Scientist: What surface does this antibody Fv cover on its target, an antibiotic biosynthesis monooxygenase from Chloroflexota?

Colleague: A mostly helical patch with short loops, where exposed glycines and prolines lie among charged and polar side chains.

Scientist: Here is the target sequence: MEVPIVITEVAIFTALPGKDDQLGHAILQGLDIVRQHSECITAHATRCIEQPGRYMVNIVWTSLEAHTVDFRGGPLFPQWRGYIDGLIEGSAEIFHYQPF

And here is the starting binder: VH: DVQLQESGPSLVKPSQTLSLTCSVTGDSIEDDHYSWIRKFPGNRLEYMGYVAAFGRTDYNPSLKSRISITRDTSKNQYYLDLNSVTTEDTATYYCANVFRGYWGQGTLVTVSA VL: DIVLTQSPATLSVTPGNSVSLSCRASQSVGKNLHWYQQKSHESPRLLIKFADILLSGIPSRFSGSGSGTDFTLSINSVETEDFGMYFCQQGKSYPYTFGGGTKLEIK

Predicted complex (target, then binder):
Amino acid sequence: MEVPIVITEVAIFTALPGKDDQLGHAILQGLDIVRQHSECITAHATRCIEQPGRYMVNIVWTSLEAHTVDFRGGPLFPQWRGYIDGLIEGSAEIFHYQPF
Amino acid sequence: DVQLQESGPSLVKPSQTLSLTCSVTGDSIEDDHYSWIRKFPGNRLEYMGYVAAFGRTDYNPSLKSRISITRDTSKNQYYLDLNSVTTEDTATYYCANVFRGYWGQGTLVTVSA
Amino acid sequence: DIVLTQSPATLSVTPGNSVSLSCRASQSVGKNLHWYQQKSHESPRLLIKFADILLSGIPSRFSGSGSGTDFTLSINSVETEDFGMYFCQQGKSYPYTFGGGTKLEIK
Repeated sequence: MEVPIVITEVAIFTALPGKDDQLGHAILQGLDIVRQHSECITAHATRCIEQPGRYMVNIVWTSLEAHTVDFRGGPLFPQWRGYIDGLIEGSAEIFHYQPF
Repeated sequence: DVQLQESGPSLVKPSQTLSLTCSVTGDSIEDDHYSWIRKFPGNRLEYMGYVAAFGRTDYNPSLKSRISITRDTSKNQYYLDLNSVTTEDTATYYCANVFRGYWGQGTLVTVSA
Repeated sequence: DIVLTQSPATLSVTPGNSVSLSCRASQSVGKNLHWYQQKSHESPRLLIKFADILLSGIPSRFSGSGSGTDFTLSINSVETEDFGMYFCQQGKSYPYTFGGGTKLEIK
């Protein structure tokens, strides 16, 4: 039996001034869009205690390409981005992690 | 400051191909969905299709084999080709990123003999 | 295709009064319903995304509500710059579709 290797996306978002709570709500609503993707296994977000307005999003994908190719090139990506657009400073910091 | 600007002919003859360009500034088109929408006389809006990351496309079935949406990421432009036009294709054509709310000013294209 | 039916087709209002515009979907779109304003000779302007999220820069007198098939755009204390066309748009099922619009005009 082969155990599939899953990939964890960690994305860090920083809210624009005055947008802390709005960004948090938008992330939670946007994650409902992300969870519709057949290759998305789990998705959740946490709020940084030390820096209000800083959020970490963790999404587990069946593969790197499920996120970087299929989701990004698919119809759900613009909806996810539509939730976040206008609320973040700069762009998200995104890295992908594998089991070791 | 994302801005979209349509360009192309304002008059096209029936049976010809309508070709439009959308120039995008303030954002890269490489990583997002960019669409064409048209508004007919009488205020009916129709979503025509999009081009997305890696050049992926999807088209409104009502336009089927007549439509092609392409892009050139080096110029940060994307394009509409609508083949075999008729007078029923007379409309104002918009380029847009609908979920982010970015729209061009629109360009009226009249299809007339 | 999902048909969006907007009512009324025309709504006449005196500035300072409040109004509600309706959009009904032929099948559920969840919260994937968006509202646009379009004034003469302008491009559509996104006001509300995902049924009830107000875009930055849009006055707080605008609000949206609803889920599933019944949606409402509310404008409290209409101002003269609010007159124009209002369209709803669904993003749940491809191809995305627009409603026929409501014209908001001065009474």

I'll use HC and LC for the binder's heavy and light chains, numbering every chain sequentially. What is the evidence?

Colleague: Nothing is measured in a lab: the structures are computed, and each effect is judged from how a model rates the interface. Each variant is compared with the incumbent, the best design so far.

Scientist: What happens with HC A53P and F54H in CDR-H2, plus LC N32I in CDR-L1?

Colleague: Predicted affinity increases, and this becomes the incumbent. HC Pro53 lies against target Arg72 as alanine did, perhaps stiffening the loop. HC His54 keeps phenylalanine's contact with target Val69, gives up Arg72, and adds a hydrogen bond to the Thr68 backbone. LC Ile32 replaces a hydrogen bond to target Gln79 with packing. The changes come together, so none can take the credit alone.

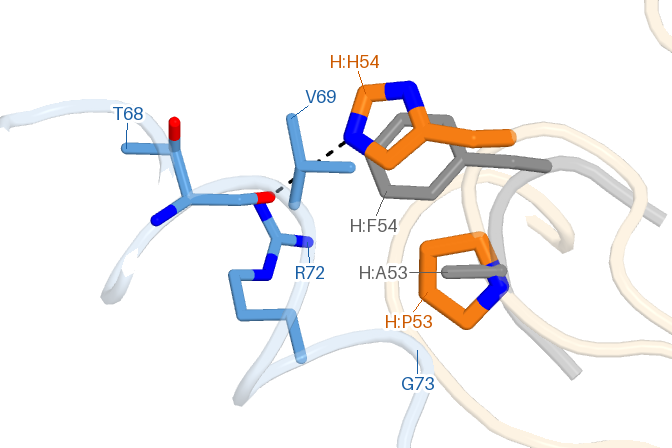
HC F54H and A53P near target Thr68, Val69, Arg72 and Gly73, with old side chains gray, new ones orange and target residues blue. Dashes in these pictures mark polar contacts in a single prediction; the discussion ignores those that don't recur across predictions.

Scientist: And HC F99V with LC F50Y and K92L?

Colleague: Predicted affinity is much lower. In the incumbent, HC Phe99 in CDR-H3 rests on target Pro78 and Gln79, LC Phe50 in CDR-L2 covers Gln79, Gly82 and Tyr83, and LC Lys92 only grazes Gln79. The variant has no reliable placement, so its contacts are unknown. Altering both rings may undermine the fit.

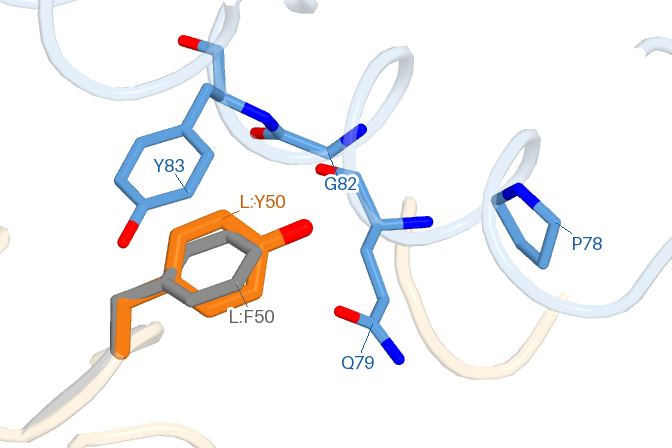
LC F50Y laid onto the earlier design's pose, near target Pro78, Gln79, Gly82 and Tyr83.

Scientist: What about HC E30T and P53E with LC I53T?

Colleague: The modelled interaction gets much weaker. HC Glu53 forms a salt bridge with target Arg72, but LC Thr53 loses isoleucine's contact with target Tyr83. HC position 30 makes no lasting contact either way. A new charge pair apparently cannot offset the other changes.

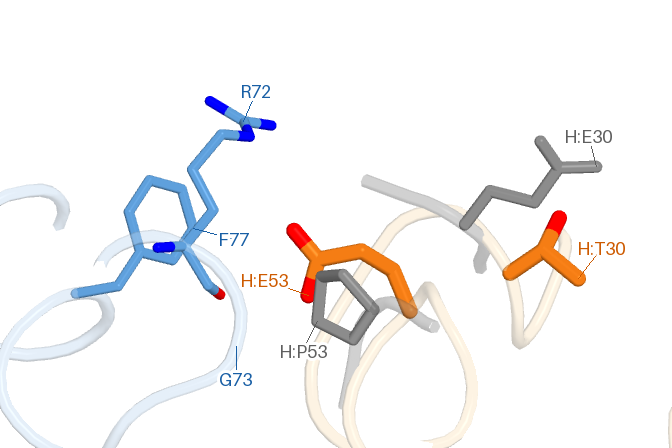
HC P53E and E30T, with target Arg72, Gly73 and Phe77.

Scientist: How does HC R100K fare, in CDR-H3?

Colleague: Predicted affinity decreases sharply. Arginine lies along target Arg81 and Asp85, forming a salt bridge with the latter. Lysine loses those contacts yet stays near the positive Arg81. Arginine's longer reach and flat guanidinium group may matter more than charge alone.

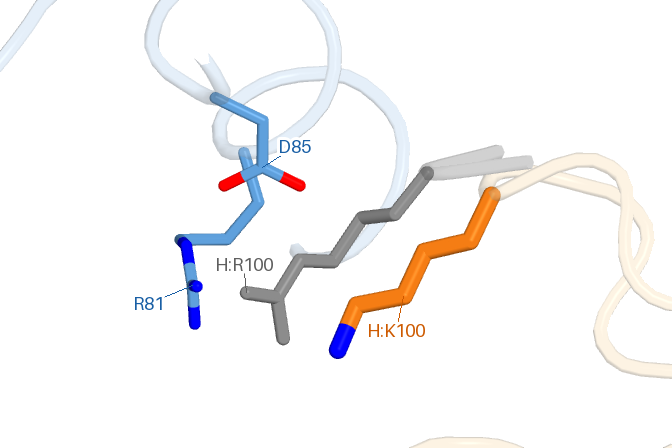
HC R100K beside target Arg81 and Asp85.

Scientist: And HC Y102K, in the same loop?

Colleague: Predicted affinity is higher, so the change is kept. The incumbent's tyrosine only brushes target Asp85, and lysine has no persistent contact. Longer-range attraction to that aspartate is possible, but the contacts don't explain the gain.

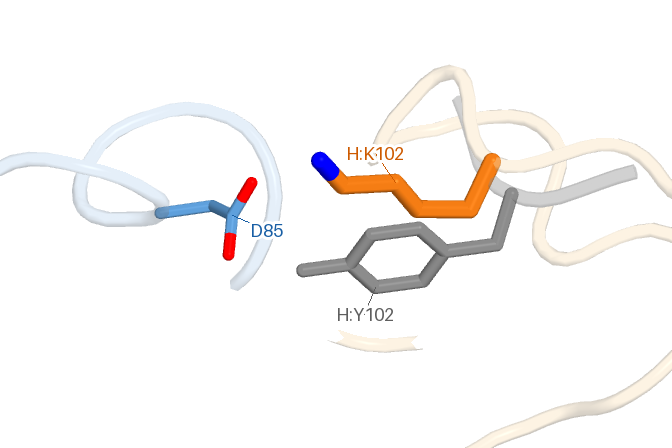
HC Y102K with target Asp85.

Scientist: What does HC D31T do in CDR-H1?

Colleague: It makes the modelled interaction far weaker. Aspartate's backbone hydrogen bond to target Arg72 gives way to glancing contacts with Arg72, Phe77 and Arg81, and HC His33 loses its bond to the Arg72 backbone. A branched, neutral residue may shift the loop and suit this positive patch less well.

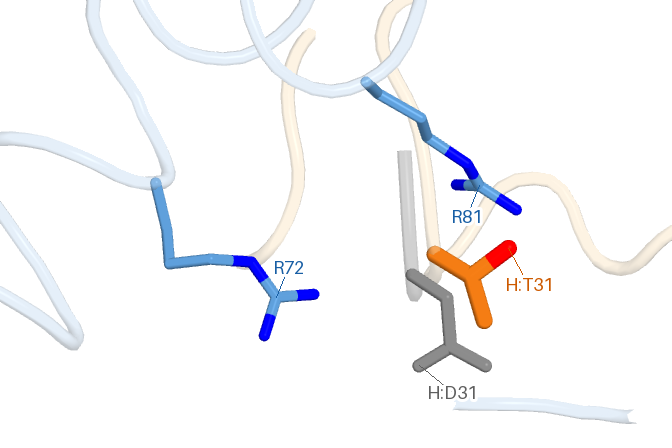
HC D31T with target Arg72 and Arg81.

Scientist: Suppose we combine HC F99Y with LC F50W and G91Q?

Colleague: Predicted affinity is far lower. Both phenylalanines contact target Gln79, and LC Gly91 in CDR-L3 hydrogen-bonds to it through its backbone. Three larger residues could crowd that glutamine, although the model finds no dependable pose to show it.

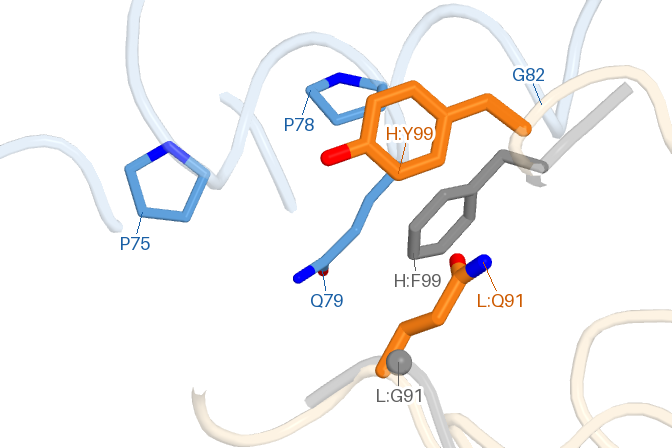
HC F99Y and LC G91Q laid onto the earlier design's pose, near target Pro75, Pro78, Gln79 and Gly82.

Scientist: What about HC D27N and F99S with LC F50Y?

Colleague: Predicted affinity decreases greatly, and the binder's position becomes uncertain. HC Asp27 is only in marginal contact with target Arg81. Serine removes the ring that covers target Pro78, while tyrosine adds a hydroxyl to the ring beside Tyr83. Any of the three could be responsible.

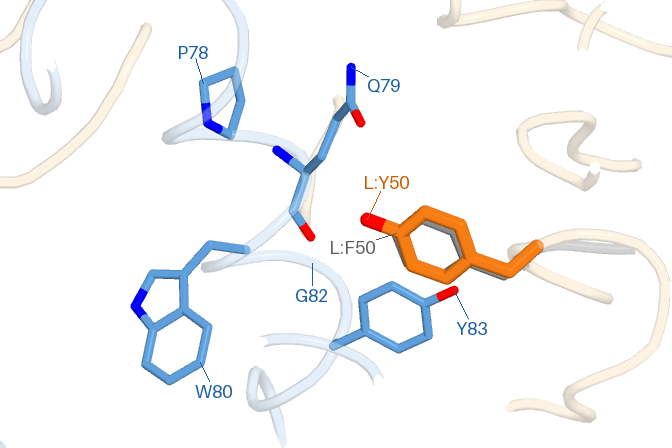
LC F50Y laid onto the earlier design's pose, with target Pro78, Gln79, Trp80, Gly82 and Tyr83.

Scientist: And LC F50L alone?

Colleague: The modelled interaction gets much weaker. Leucine still reaches target Gly82 and Tyr83 but misses Gln79, and HC Arg100 loses its salt bridge to target Asp85. Being hydrophobic seems insufficient here: phenylalanine's broad face may help seat the whole helix.

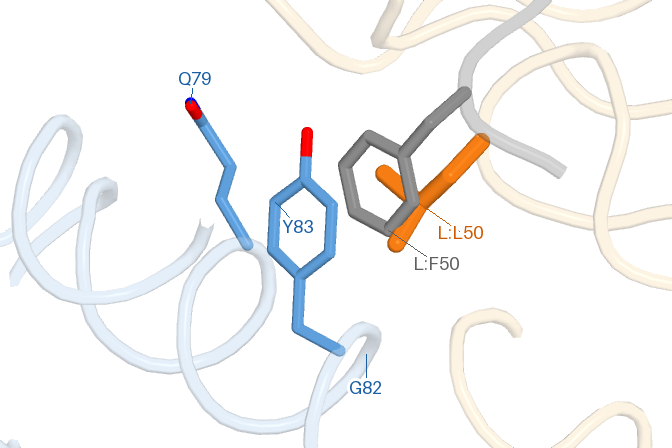
LC F50L against target Gln79, Gly82 and Tyr83.

Scientist: What about HC D27N alone, in CDR-H1?

Colleague: Predicted affinity is much lower. Aspartate's faint contact with target Arg81 disappears, which hardly explains so large an effect. Asparagine is similar in size but neutral, so the charge may help from a distance or support the loop.

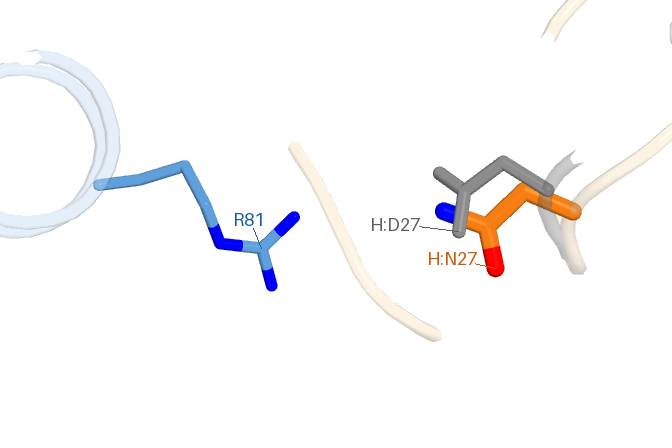
HC D27N with target Arg81.

Scientist: How about HC R56Y in CDR-H2?

Colleague: Predicted affinity decreases. Arginine rests on target Gly73 and hydrogen-bonds to its backbone, whereas tyrosine only skims it. A flexible hydrogen-bond donor probably reaches that exposed backbone more easily than a rigid ring.

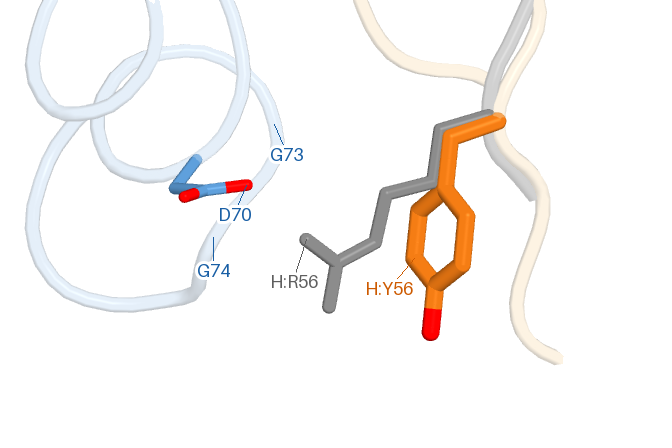
HC R56Y near target Asp70, Gly73 and Gly74.

Scientist: And LC I32L, F50H and K92R together?

Colleague: The modelled interaction becomes far weaker. LC Leu32 keeps target Gln79 and adds Ile33, and LC Arg92 turns a slight contact with target Gln36 into a hydrogen bond. LC His50 hydrogen-bonds to target Gln79 and Tyr83 but no longer covers Gly82. Extra hydrogen bonds need not help, perhaps because polar groups must shed water to form them.

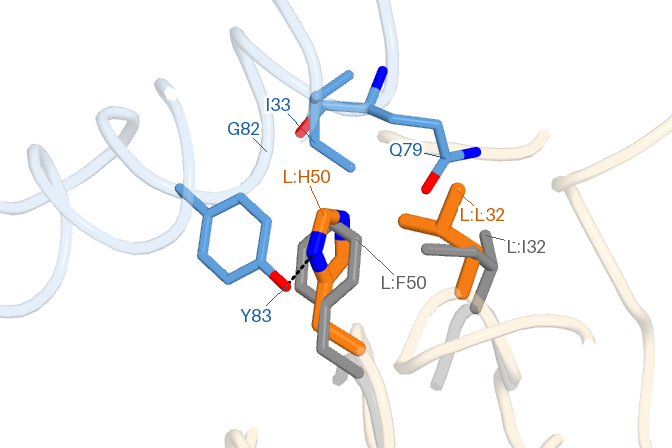
LC F50H and I32L with target Ile33, Gln79, Gly82 and Tyr83.

Scientist: What happens with HC H33K and R100L plus LC Y96F?

Colleague: Predicted affinity decreases steeply, with no trustworthy pose. HC His33 in CDR-H1 had bonded to the backbone of target Arg72 and Gly74 while lying against Gly74 and Pro78, a fit lysine is unlikely to copy. HC Leu100 cannot form a salt bridge with target Asp85. LC Tyr96 had only grazed target Pro75 and Pro78, so the HC changes are likelier causes, though neither is isolated.

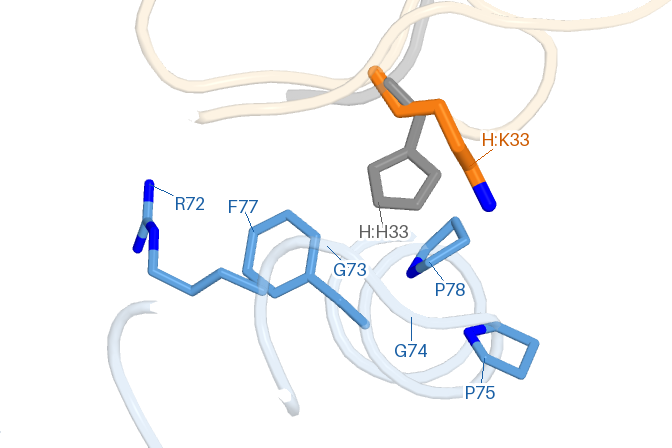
HC H33K laid onto the earlier design's pose, among target Arg72, Gly73, Gly74, Pro75, Phe77 and Pro78.

Scientist: And HC F99H alone?

Colleague: The modelled interaction gets stronger, giving a new incumbent. Histidine keeps phenylalanine's contact with target Pro78, trades Gln79 for Arg81, and hydrogen-bonds to Asp85. A compact polar ring seems to suit this partly charged surface, even though HC Asp32 loses a salt bridge to target Arg81.

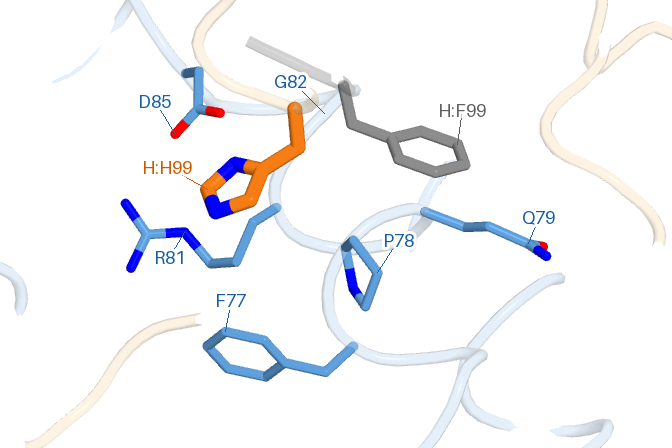
HC F99H with target Phe77, Pro78, Gln79, Arg81, Gly82 and Asp85.

Scientist: What about HC Y50S and R100K with LC Y96R?

Colleague: Predicted affinity is much lower. HC Ser50 in CDR-H2 loses tyrosine's hydrogen bond to the target Gly73 backbone, and LC Arg96 scarcely meets target Pro78. HC Lys100 touches target Asp85, which this incumbent's arginine does not, so a lost salt bridge cannot be the explanation this time. The individual effects remain unresolved.

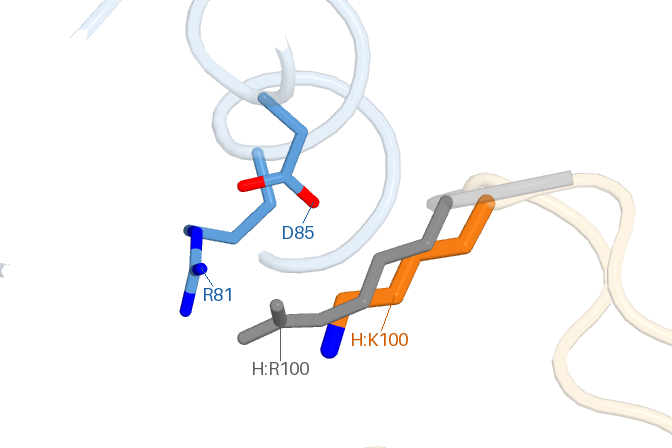
HC R100K near target Arg81 and Asp85.

Scientist: And LC F50R?

Colleague: Predicted affinity decreases markedly, and the model cannot settle on a placement. A flexible, charged side chain is presumably a poor substitute for the ring spanning target Gln79, Gly82 and Tyr83.

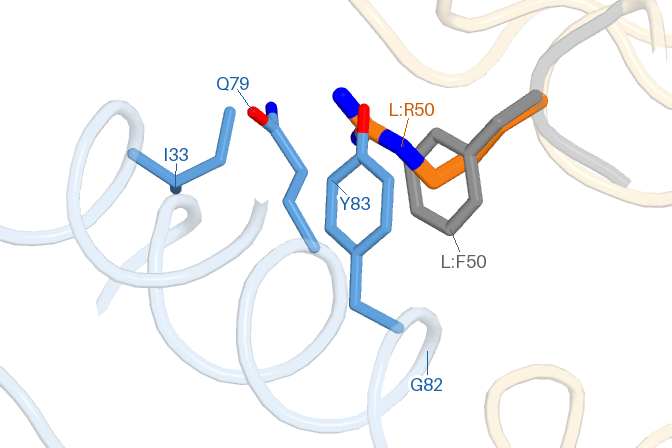
LC F50R laid onto the earlier design's pose, near target Ile33, Gln79, Gly82 and Tyr83.

Scientist: Which design comes out best overall?

Colleague: The one carrying HC A53P, F54H, F99H and Y102K with LC N32I. Its predicted affinity is far higher than the starting design's, and its interface is modelled with confidence.

Its sequence is: VH: DVQLQESGPSLVKPSQTLSLTCSVTGDSIEDDHYSWIRKFPGNRLEYMGYVAPHGRTDYNPSLKSRISITRDTSKNQYYLDLNSVTTEDTATYYCANVHRGKWGQGTLVTVSA VL: DIVLTQSPATLSVTPGNSVSLSCRASQSVGKILHWYQQKSHESPRLLIKFADILLSGIPSRFSGSGSGTDFTLSINSVETEDFGMYFCQQGKSYPYTFGGGTKLEIK

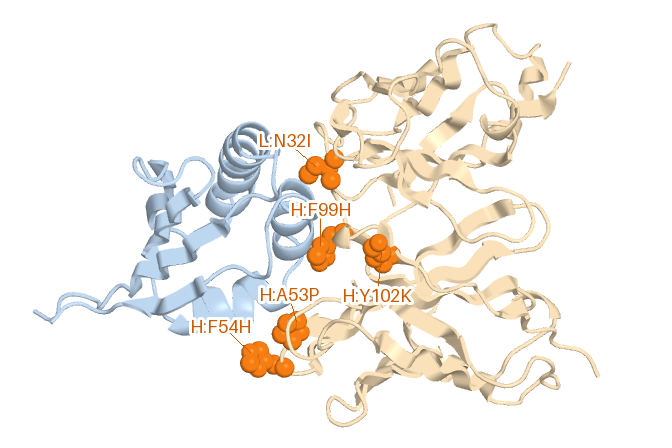
The whole final complex, with the target pale blue, the binder pale orange and side chains that differ from the start as orange spheres.

Scientist: So what does this target want from a binder?

Colleague: The predictions favor hydrogen-bond donors facing the target backbone at Thr68, Arg72 and Gly73, supplied by HC His54, His33, Tyr50 and Arg56, with HC Pro53 resting on Arg72. On the helix beyond, they favor histidine at HC 99, between target Pro78, Arg81 and Asp85, and phenylalanine at LC 50, across Gln79, Gly82 and Tyr83. LC Ile32 and Ile53 add hydrophobic packing, the LC Gly91 backbone holds target Gln79, and LC Lys49 bonds to the backbone of target Gly82 and Asp85.

They also favor keeping HC Asp27, Asp31 and Arg100, and placing lysine at HC 102, although direct contacts only partly explain these preferences. They argue against replacing LC Phe50, putting tyrosine at HC 56, or assuming that a conservative change is harmless or an added polar contact helpful.